The target is a bacterial ABM domain-containing protein, with this sequence: MYGLIGKMIAAPGKRDDLIAILLEGIAGMPGCLSYIVAADPADADAIWITEVWDNAASHQASLSLPSVRAAIDRARPIIAGFGDSTVTTPVGGHGL

The starting binder is a helical miniprotein of 88 residues: SRLKRELARIVQRIVERYDNNFAKALDEIEALFERYRDSLDEVADAMLDLILDDGKNANMYQTLFAEVVPRDPEARRALERVVRRRAQ

Computed backbone of the complex, before any changes:
């Protein structure tokens, strides 16, 4: 399994809009085992995204999906920046 | 290739310099695609490798990767070719 955990920073006042755009874009991604979008309770502009994929190739292929590209095009004007991220090797989890 | 490794270093420096300015990072990546017009598949390959090789910036790399193409159909097609080869 291939995992990614990362922080994305929305433009001021736009975090809820960014969350909605991301949630619309992630439906039906082949090889995606889990994709969780979470608000950061300590930073009103920050979002944490936790991803689990069956392998890295499935994740890379998702970047070419029309739905993912459309979501990122919509998100572009309200992404201010990025925080920490990390690649992981998931070994299991409830719901997987 | 040696060219892919050099391109990866350039992309990584852009991301590190502009981690608080996504629009400026995009401008620099678009300029990189223009500068390396004859080697677009290697630029795309370098960017995909960085997601694995520089995981602390992986979230920014994947977002830049998905976005760089709207104004550059040749770059978009290069990214799609490389993604297909890897997913193969």
């Amino acid at each position: 399994m291939y995992g990614l955990i990362g922080k994305m920073i929305a433009a001021p006042g736009k975090r809820d809009d960014l969350i909605a755009i991301l949630l619309e874009g992630i439906a039906g991604m082949p090889g995606c085992l889990s994709y969780i979008v979470a608000a950061d309770p300590a930073d009103a502009d920050a979002i944490w995204i936790t991803e689990v994929w069956d392998n890295a190739a499935s994740h890379q292929a998702s970047l070419s999906l029309p739905s993912v590209r459309a979501a990122i095009d919509r998100a572009r004007p309200i992404i201010a920046g990025f925080g920490d991220s990390t690649v992981t090797t998931p070994v299991g989890g409830h719901g997987l | 290739s040696r060219l892919k490794r050099e391109l990866a270093r350039i992309v990584q420096r852009i991301v590190e310099r502009y981690d608080n300015n996504f629009a400026k990072a995009l401008d620099e990546i678009e300029a990189l695609f223009e500068r390396y017009r004859d080697s677009l598949d290697e630029v795309a390959d370098a960017m995909l490798d960085l997601i694995l090789d520089d995981g602390k910036n992986a979230n920014m790399y994947q977002t830049l990767f998905a976005e760089v193409v709207p104004r550059d159909p040749e770059a978009r097609r290069a990214l799609e070719r490389v993604v297909r080869r890897r997913a193969q």

The site spans both strands and helices of the target. The strands contribute Tyr2, Leu4, Gly6, Ile49, Glu51 and the stretch from Ala80 to Val87. The helices contribute nonpolar Leu63, Val68 and Ile72, along with His59, Gln60 and the charged Arg69, Asp73 and Arg76. All structures and effects on binding described here are computed rather than measured.

Substitutions always refer to the binder, and each variant is compared with the parent, the best design up to that point. The first parent is the starting binder, which has no reliable placement on the target, so its contacts cannot be assigned.

Ala66Val enlarges a small side chain in helix 4. Predicted binding is about the same, and the substitution is not kept. In the variant, Val66 rests against target Leu63, Val68, Arg69 and Ile72, but this plausible packing brings no clear gain.

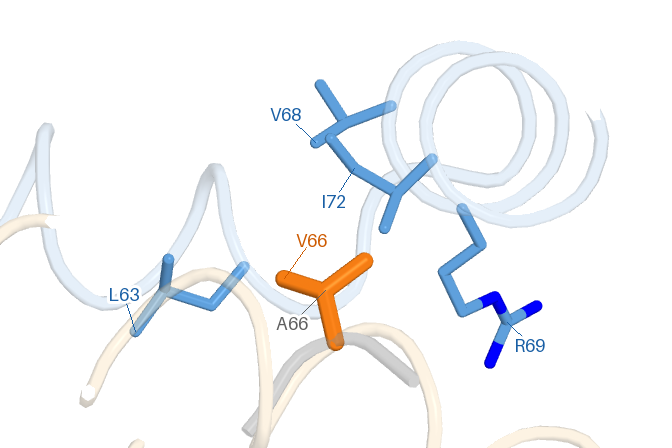
Ala66Val, with the old side chain in gray, the new one in orange, and target Leu63, Val68, Arg69 and Ile72 in blue. Each close-up shows one of several predicted models, with close polar atoms joined by dashes; the text follows the consensus of the predictions, so the two can differ.

Phe22Val removes an aromatic ring from helix 2, while Val83Arg puts a charge in helix 5. The pair is predicted to weaken binding and is dropped. Both changes give up hydrophobic character, but the binder's position remains too uncertain to identify a cause.

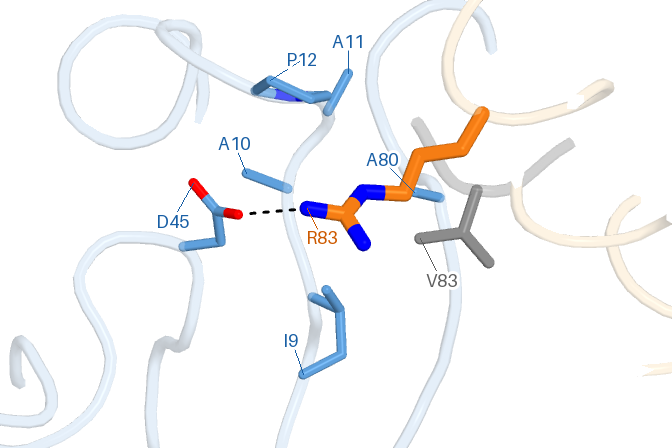
Val83Arg near target Ile9, Ala10, Ala11, Pro12, Asp45 and Ala80, with the parent superimposed on the variant.

Met60Phe exchanges a flexible side chain in helix 4 for a rigid ring. It is expected to reduce affinity, so methionine stays. The ring may be harder to accommodate, although there is no dependable model of its contacts.

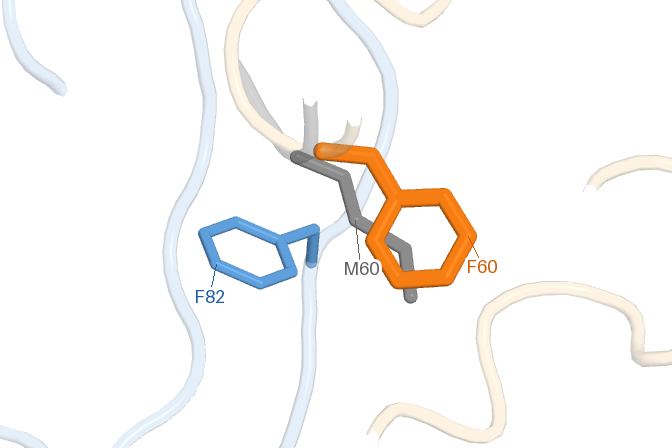
Met60Phe beside target Phe82.

Asp19Pro alters a loop, and Thr63Gly removes a side chain from helix 4. Predicted binding is weaker, and the parent stands. The placement is unresolved; in general, proline restricts a backbone and glycine destabilizes a helix, and either could matter here.

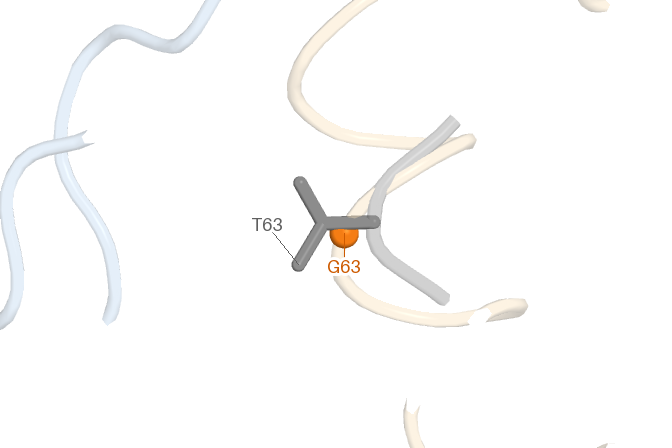
Thr63Gly, with the parent superimposed on the variant and no target residue near enough to draw.

The next variant combines Asp19Glu in the loop, Ile51His and Leu52Met in helix 3, and the charge reversal Glu67Lys in helix 4. Together they are predicted to diminish binding, and none is retained. No trustworthy contacts are available to explain the loss.

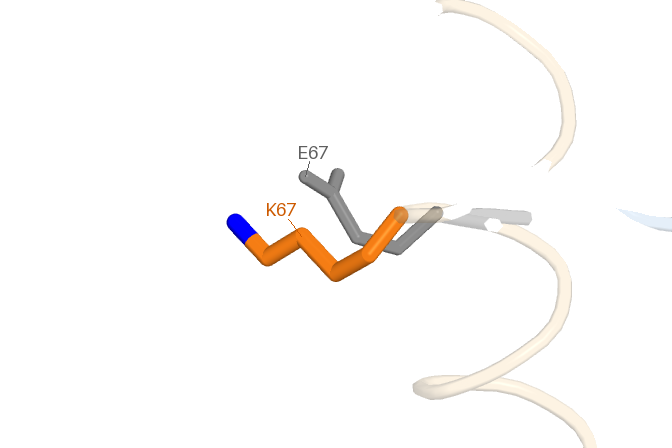
Glu67Lys in an overlay of parent and variant, with no target residue nearby.

Leu48Ala and Ile51Leu in helix 3 accompany Arg71Leu in helix 4 and Ala87Glu in helix 5. This set is expected to reduce affinity and is set aside. With the complex still ill defined, effects on the binder's fold cannot be separated from effects at the interface.

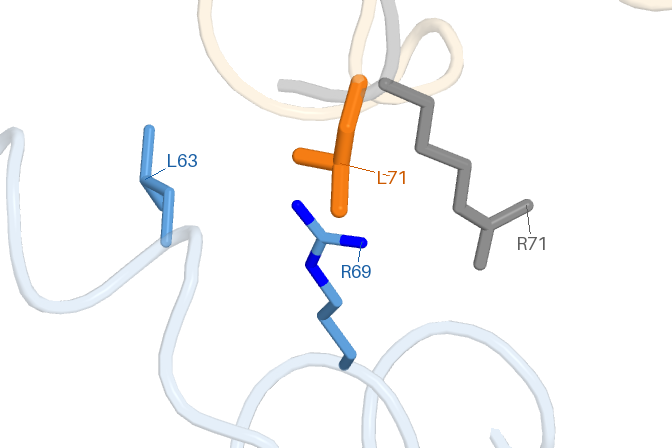
Arg71Leu near target Leu63 and Arg69, with the parent superimposed on the variant.

Phe22Leu takes a ring out of helix 2, and Leu48Phe adds one to helix 3. The exchange is predicted to weaken binding, leaving the parent in place. Composition is unchanged, which suggests that the location of the bulk matters, but the uncertain model cannot show how.

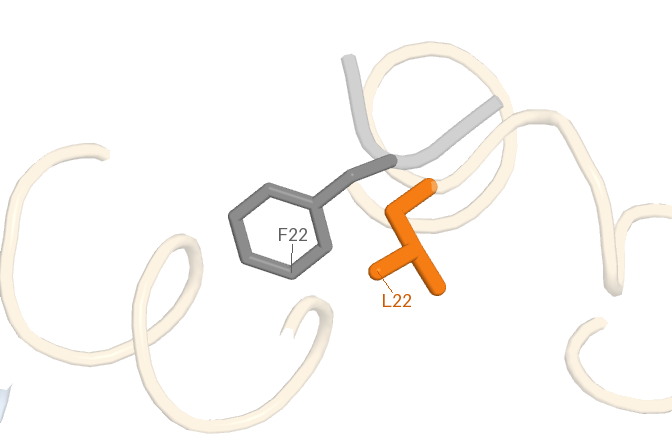
Phe22Leu in an overlay of parent and variant, with no target residue close by.

Met60Leu places a branched side chain of similar size in helix 4. Predicted binding is weaker, and methionine again stays. The contacts are unclear, but since leucine and phenylalanine both fall short, this position may prefer an unbranched, flexible chain.

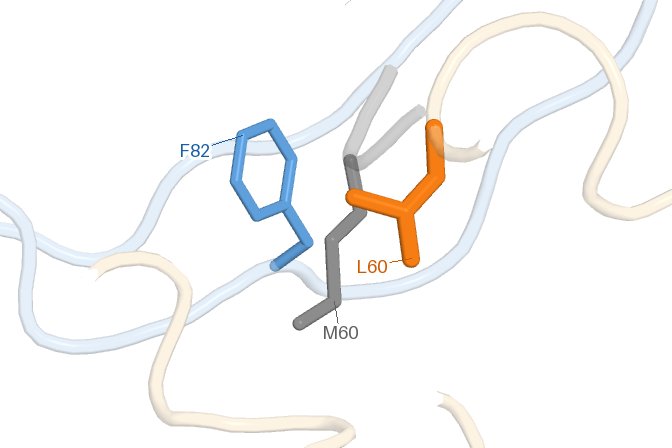
Met60Leu beside target Phe82.

Leu48Tyr in helix 3 comes with Phe65Met and Glu67Asp in helix 4 and Arg86His in helix 5. The combination is predicted to diminish binding and is not carried forward. The variant finds no settled position, so the cause is unknown.

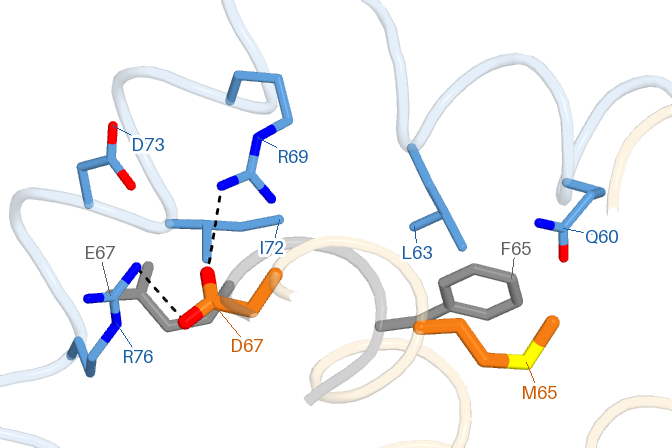
Glu67Asp and Phe65Met with target Gln60, Leu63, Arg69, Ile72, Asp73 and Arg76.

Asn59Met replaces a polar amide in helix 4 with a longer, nonpolar side chain. It is predicted to strengthen binding greatly, and this variant becomes the parent. The binder now has a well-defined position, with Met59 against target Leu4, Gly6, Ile49 and Phe82 and its backbone hydrogen-bonded to target Ser85. Because target Gly6 has no side chain, it probably leaves a hollow among its hydrophobic neighbors. Methionine could fill that hollow without the cost of burying an amide.

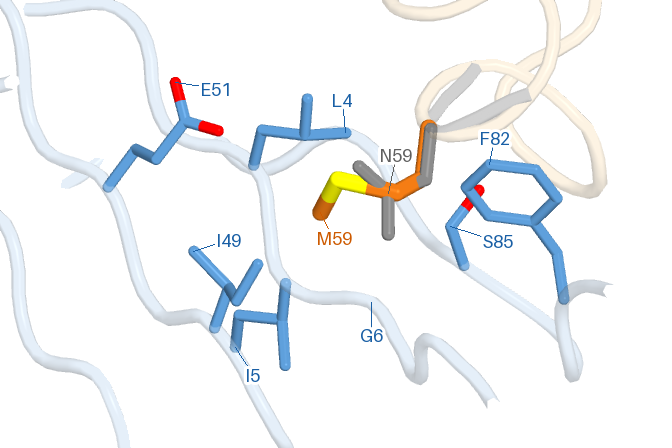
Asn59Met among target Leu4, Ile5, Gly6, Ile49, Glu51, Phe82 and Ser85.

Asp19Arg and Glu80Thr change two peripheral residues: Asp19 in the loop grazes target Gly81 and Phe82, and Glu80 in helix 5 grazes target Ser64. The pair is expected to enhance affinity and is adopted. Arg19 lies against target Phe82, forms a backbone-to-backbone hydrogen bond with it, and also bonds to the backbone of target Gly83. Thr80 makes no lasting contact, and binder Gly55 loses its backbone bond to target Thr86. The new bonds along the strand are the likelier source of the gain, though neither substitution is tested alone.

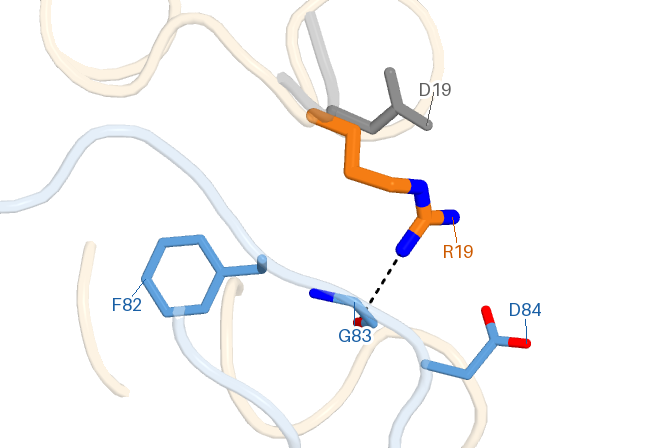
Asp19Arg beside target Phe82, Gly83 and Asp84.

Arg19Tyr is next combined with Phe22Leu, Leu26Tyr and Arg86Ser. In the parent, Arg19 makes the strand contacts just described, while Phe22 lies against target Arg76, Ile79 and Phe82 and shares a backbone hydrogen bond with target Ala80. Leu26, also in helix 2, touches target Arg76, and Arg86 only brushes target Gln60. Predicted binding is far weaker, and the parent is kept. The binder loses its defined placement, plausibly because several residues facing one patch of the target change at once.

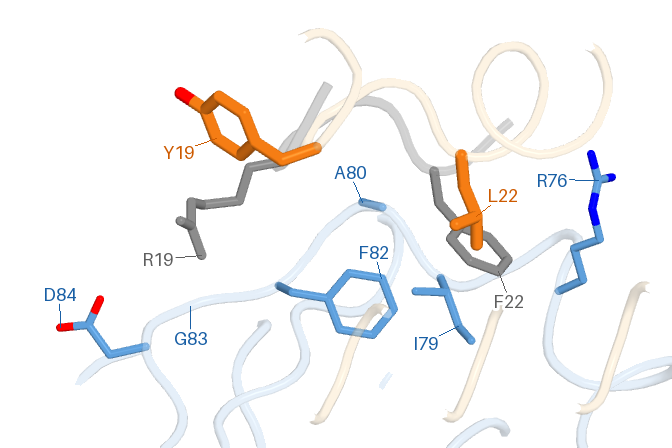
Phe22Leu and Arg19Tyr with target Arg76, Ile79, Ala80, Phe82, Gly83 and Asp84.

Pro70Ala changes a helix 4 residue that rests on target Arg69. It is predicted to boost binding substantially and passes into the parent. Ala70 touches the same arginine, and the contacts that change lie elsewhere. Binder Arg19 and Glu30 gain salt bridges to target Asp84 and Arg76, respectively. Binder Phe22 trades packing against target Arg76 for Ala80, and binder Glu67 loses a hydrogen bond to the backbone of target Asp73. Proline lacks the amide hydrogen used in helical bonding, so alanine may allow a more regular helix that seats the whole binder better.

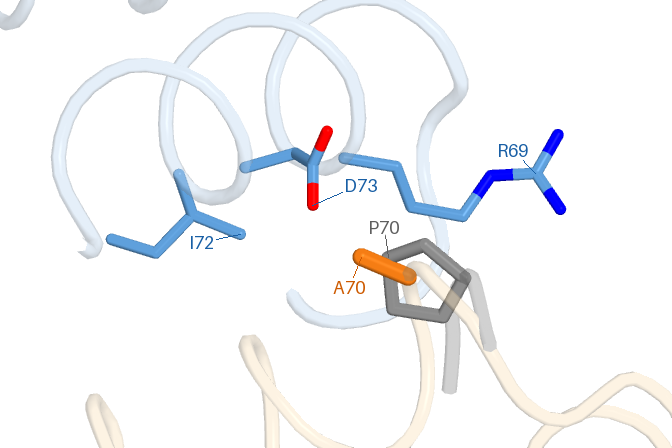
Pro70Ala near target Arg69, Ile72 and Asp73.

Leu52Glu, Phe65Leu and Ala66Val are tried with Thr80Glu, which restores the starting residue. Beforehand, Leu52 contacts target Tyr2 and Ala66 contacts target Ile72, whereas Phe65 and Thr80 scarcely reach target Leu63 and Ser64, respectively. Predicted binding is stronger, and all four are kept.

Glu52 adds a hydrogen bond to its packing against target Tyr2, and Val66 reaches target Leu63, Val68, Arg69 and Ile72. Leu65 and Glu80 remain marginal. Binder Ile51 and Gln62 gain contact with target His59 and Leu63, respectively, while binder Phe22 shifts back to target Arg76 and the salt bridges of binder Arg19 and Glu30 disappear. The new bond and fuller hydrophobic packing may both contribute. Ala66Val alone makes little difference in the starting binder, so any benefit from it seems to depend on context.

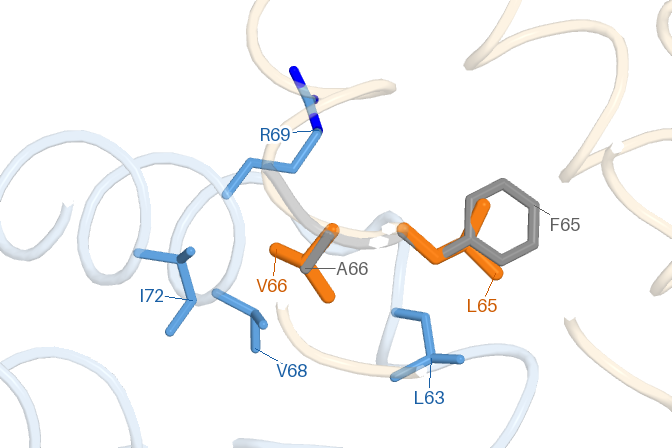
Ala66Val and Phe65Leu with target Leu63, Val68, Arg69 and Ile72.

Glu67Ala and Ala70Val both fall in helix 4. In this parent, Glu67 forms a salt bridge with target Arg76 and bonds to the backbone of target Asp73, close to that residue's negative charge; Ala70 touches target Arg69. Expected affinity is essentially unchanged, so the parent stands. Ala67 only skims target Ile72, Val70 contacts target Arg69 and Asp73, and binder Glu80 settles against target Ser64. Added packing and relief from charge repulsion may offset the lost polar bonds.

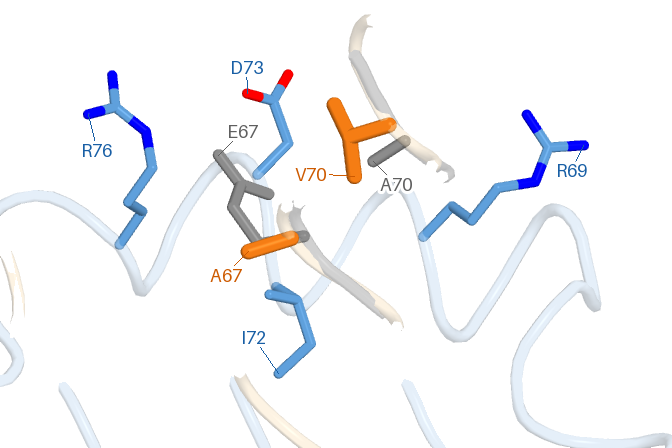
Glu67Ala and Ala70Val with target Arg69, Ile72, Asp73 and Arg76.

Asn57His alters a loop residue in slight contact with target Ser85. Predicted binding hardly moves, and asparagine is retained. Histidine is just as peripheral, which probably explains the tolerance, although binder Arg19 stops packing against target Phe82.

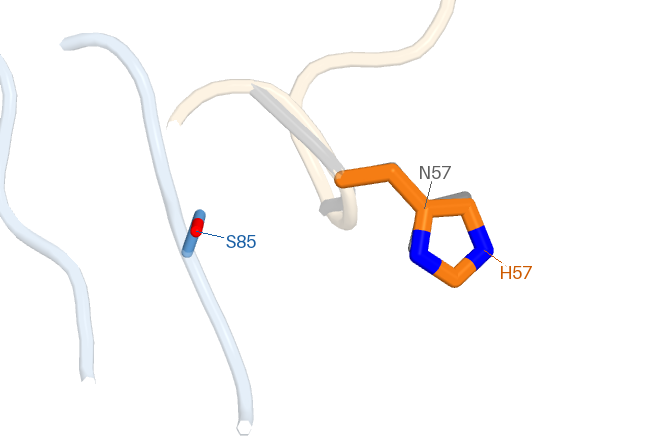
Asn57His beside target Ser85.

Asn21Ile, Glu52Phe, Ala58Asn and Arg76Phe are spread across the interface. In the parent, loop residue Asn21 shares a backbone hydrogen bond with target Ala80, and Glu52 bonds to target Tyr2. Ala58 in helix 4 touches target Leu4, and the binder's Arg76 in helix 5 lies against the like-charged target Arg69. The set is expected to reduce affinity and is not adopted.

Ile21 and Phe52 lack their predecessors' hydrogen bonds, and binder Met59 loses contact with target Leu4. Asn58 touches target Leu4 and Val87 and bonds to the backbone of target Ile5 and Thr86, while Phe76 meets target Ser64 and Arg69 without repulsion. The losses may outweigh these additions, but no single substitution can be blamed.

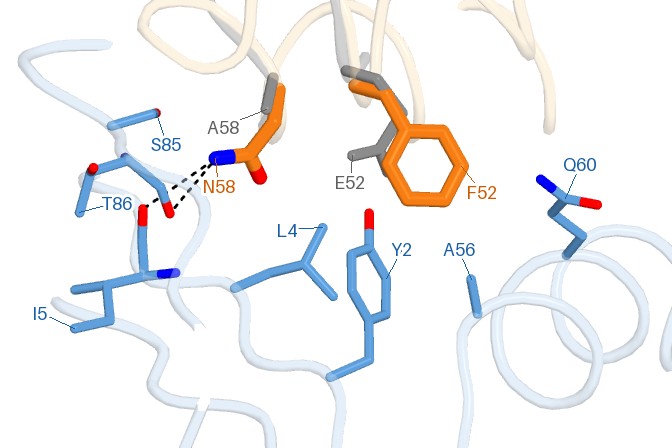
Ala58Asn and Glu52Phe with target Tyr2, Leu4, Ile5, Ala56, Gln60, Ser85 and Thr86.

The best design carries Asp19Arg, Leu52Glu, Asn59Met, Phe65Leu, Ala66Val and Pro70Ala. Its interface is modelled with confidence, and its predicted binding is far stronger than that of the starting binder.

Its sequence is: SRLKRELARIVQRIVERYRNNFAKALDEIEALFERYRDSLDEVADAMLDLIEDDGKNAMMYQTLLVEVVARDPEARRALERVVRRRAQ

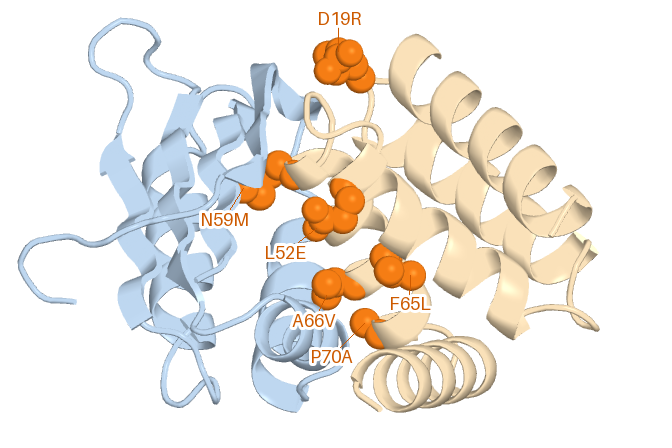
The final complex, with the target in pale blue, the binder in pale orange and the side chains that differ from the start as orange spheres.

Against this target, the predictions most clearly favor two binder features: methionine at position 59, reaching the hydrophobic patch around target Gly6, and alanine rather than proline at position 70. With less certainty, because they arrive in combinations, they favor Arg19 along the target strand at Phe82 and Gly83, a hydrogen-bonding Glu52 beside target Tyr2, and a compact, nonpolar Val66 against target Leu63, Val68 and Ile72. They also favor keeping the binder's aromatic Phe22 and flexible Met60, both of which meet target Phe82, whereas binder positions 57 and 67 appear more tolerant.

The predictions argue against leucine or phenylalanine at binder position 60, against replacing binder residues 19, 22 and 26 together, and, tentatively, against trading the hydrogen-bonded residues at binder positions 21 and 52 for hydrophobic ones.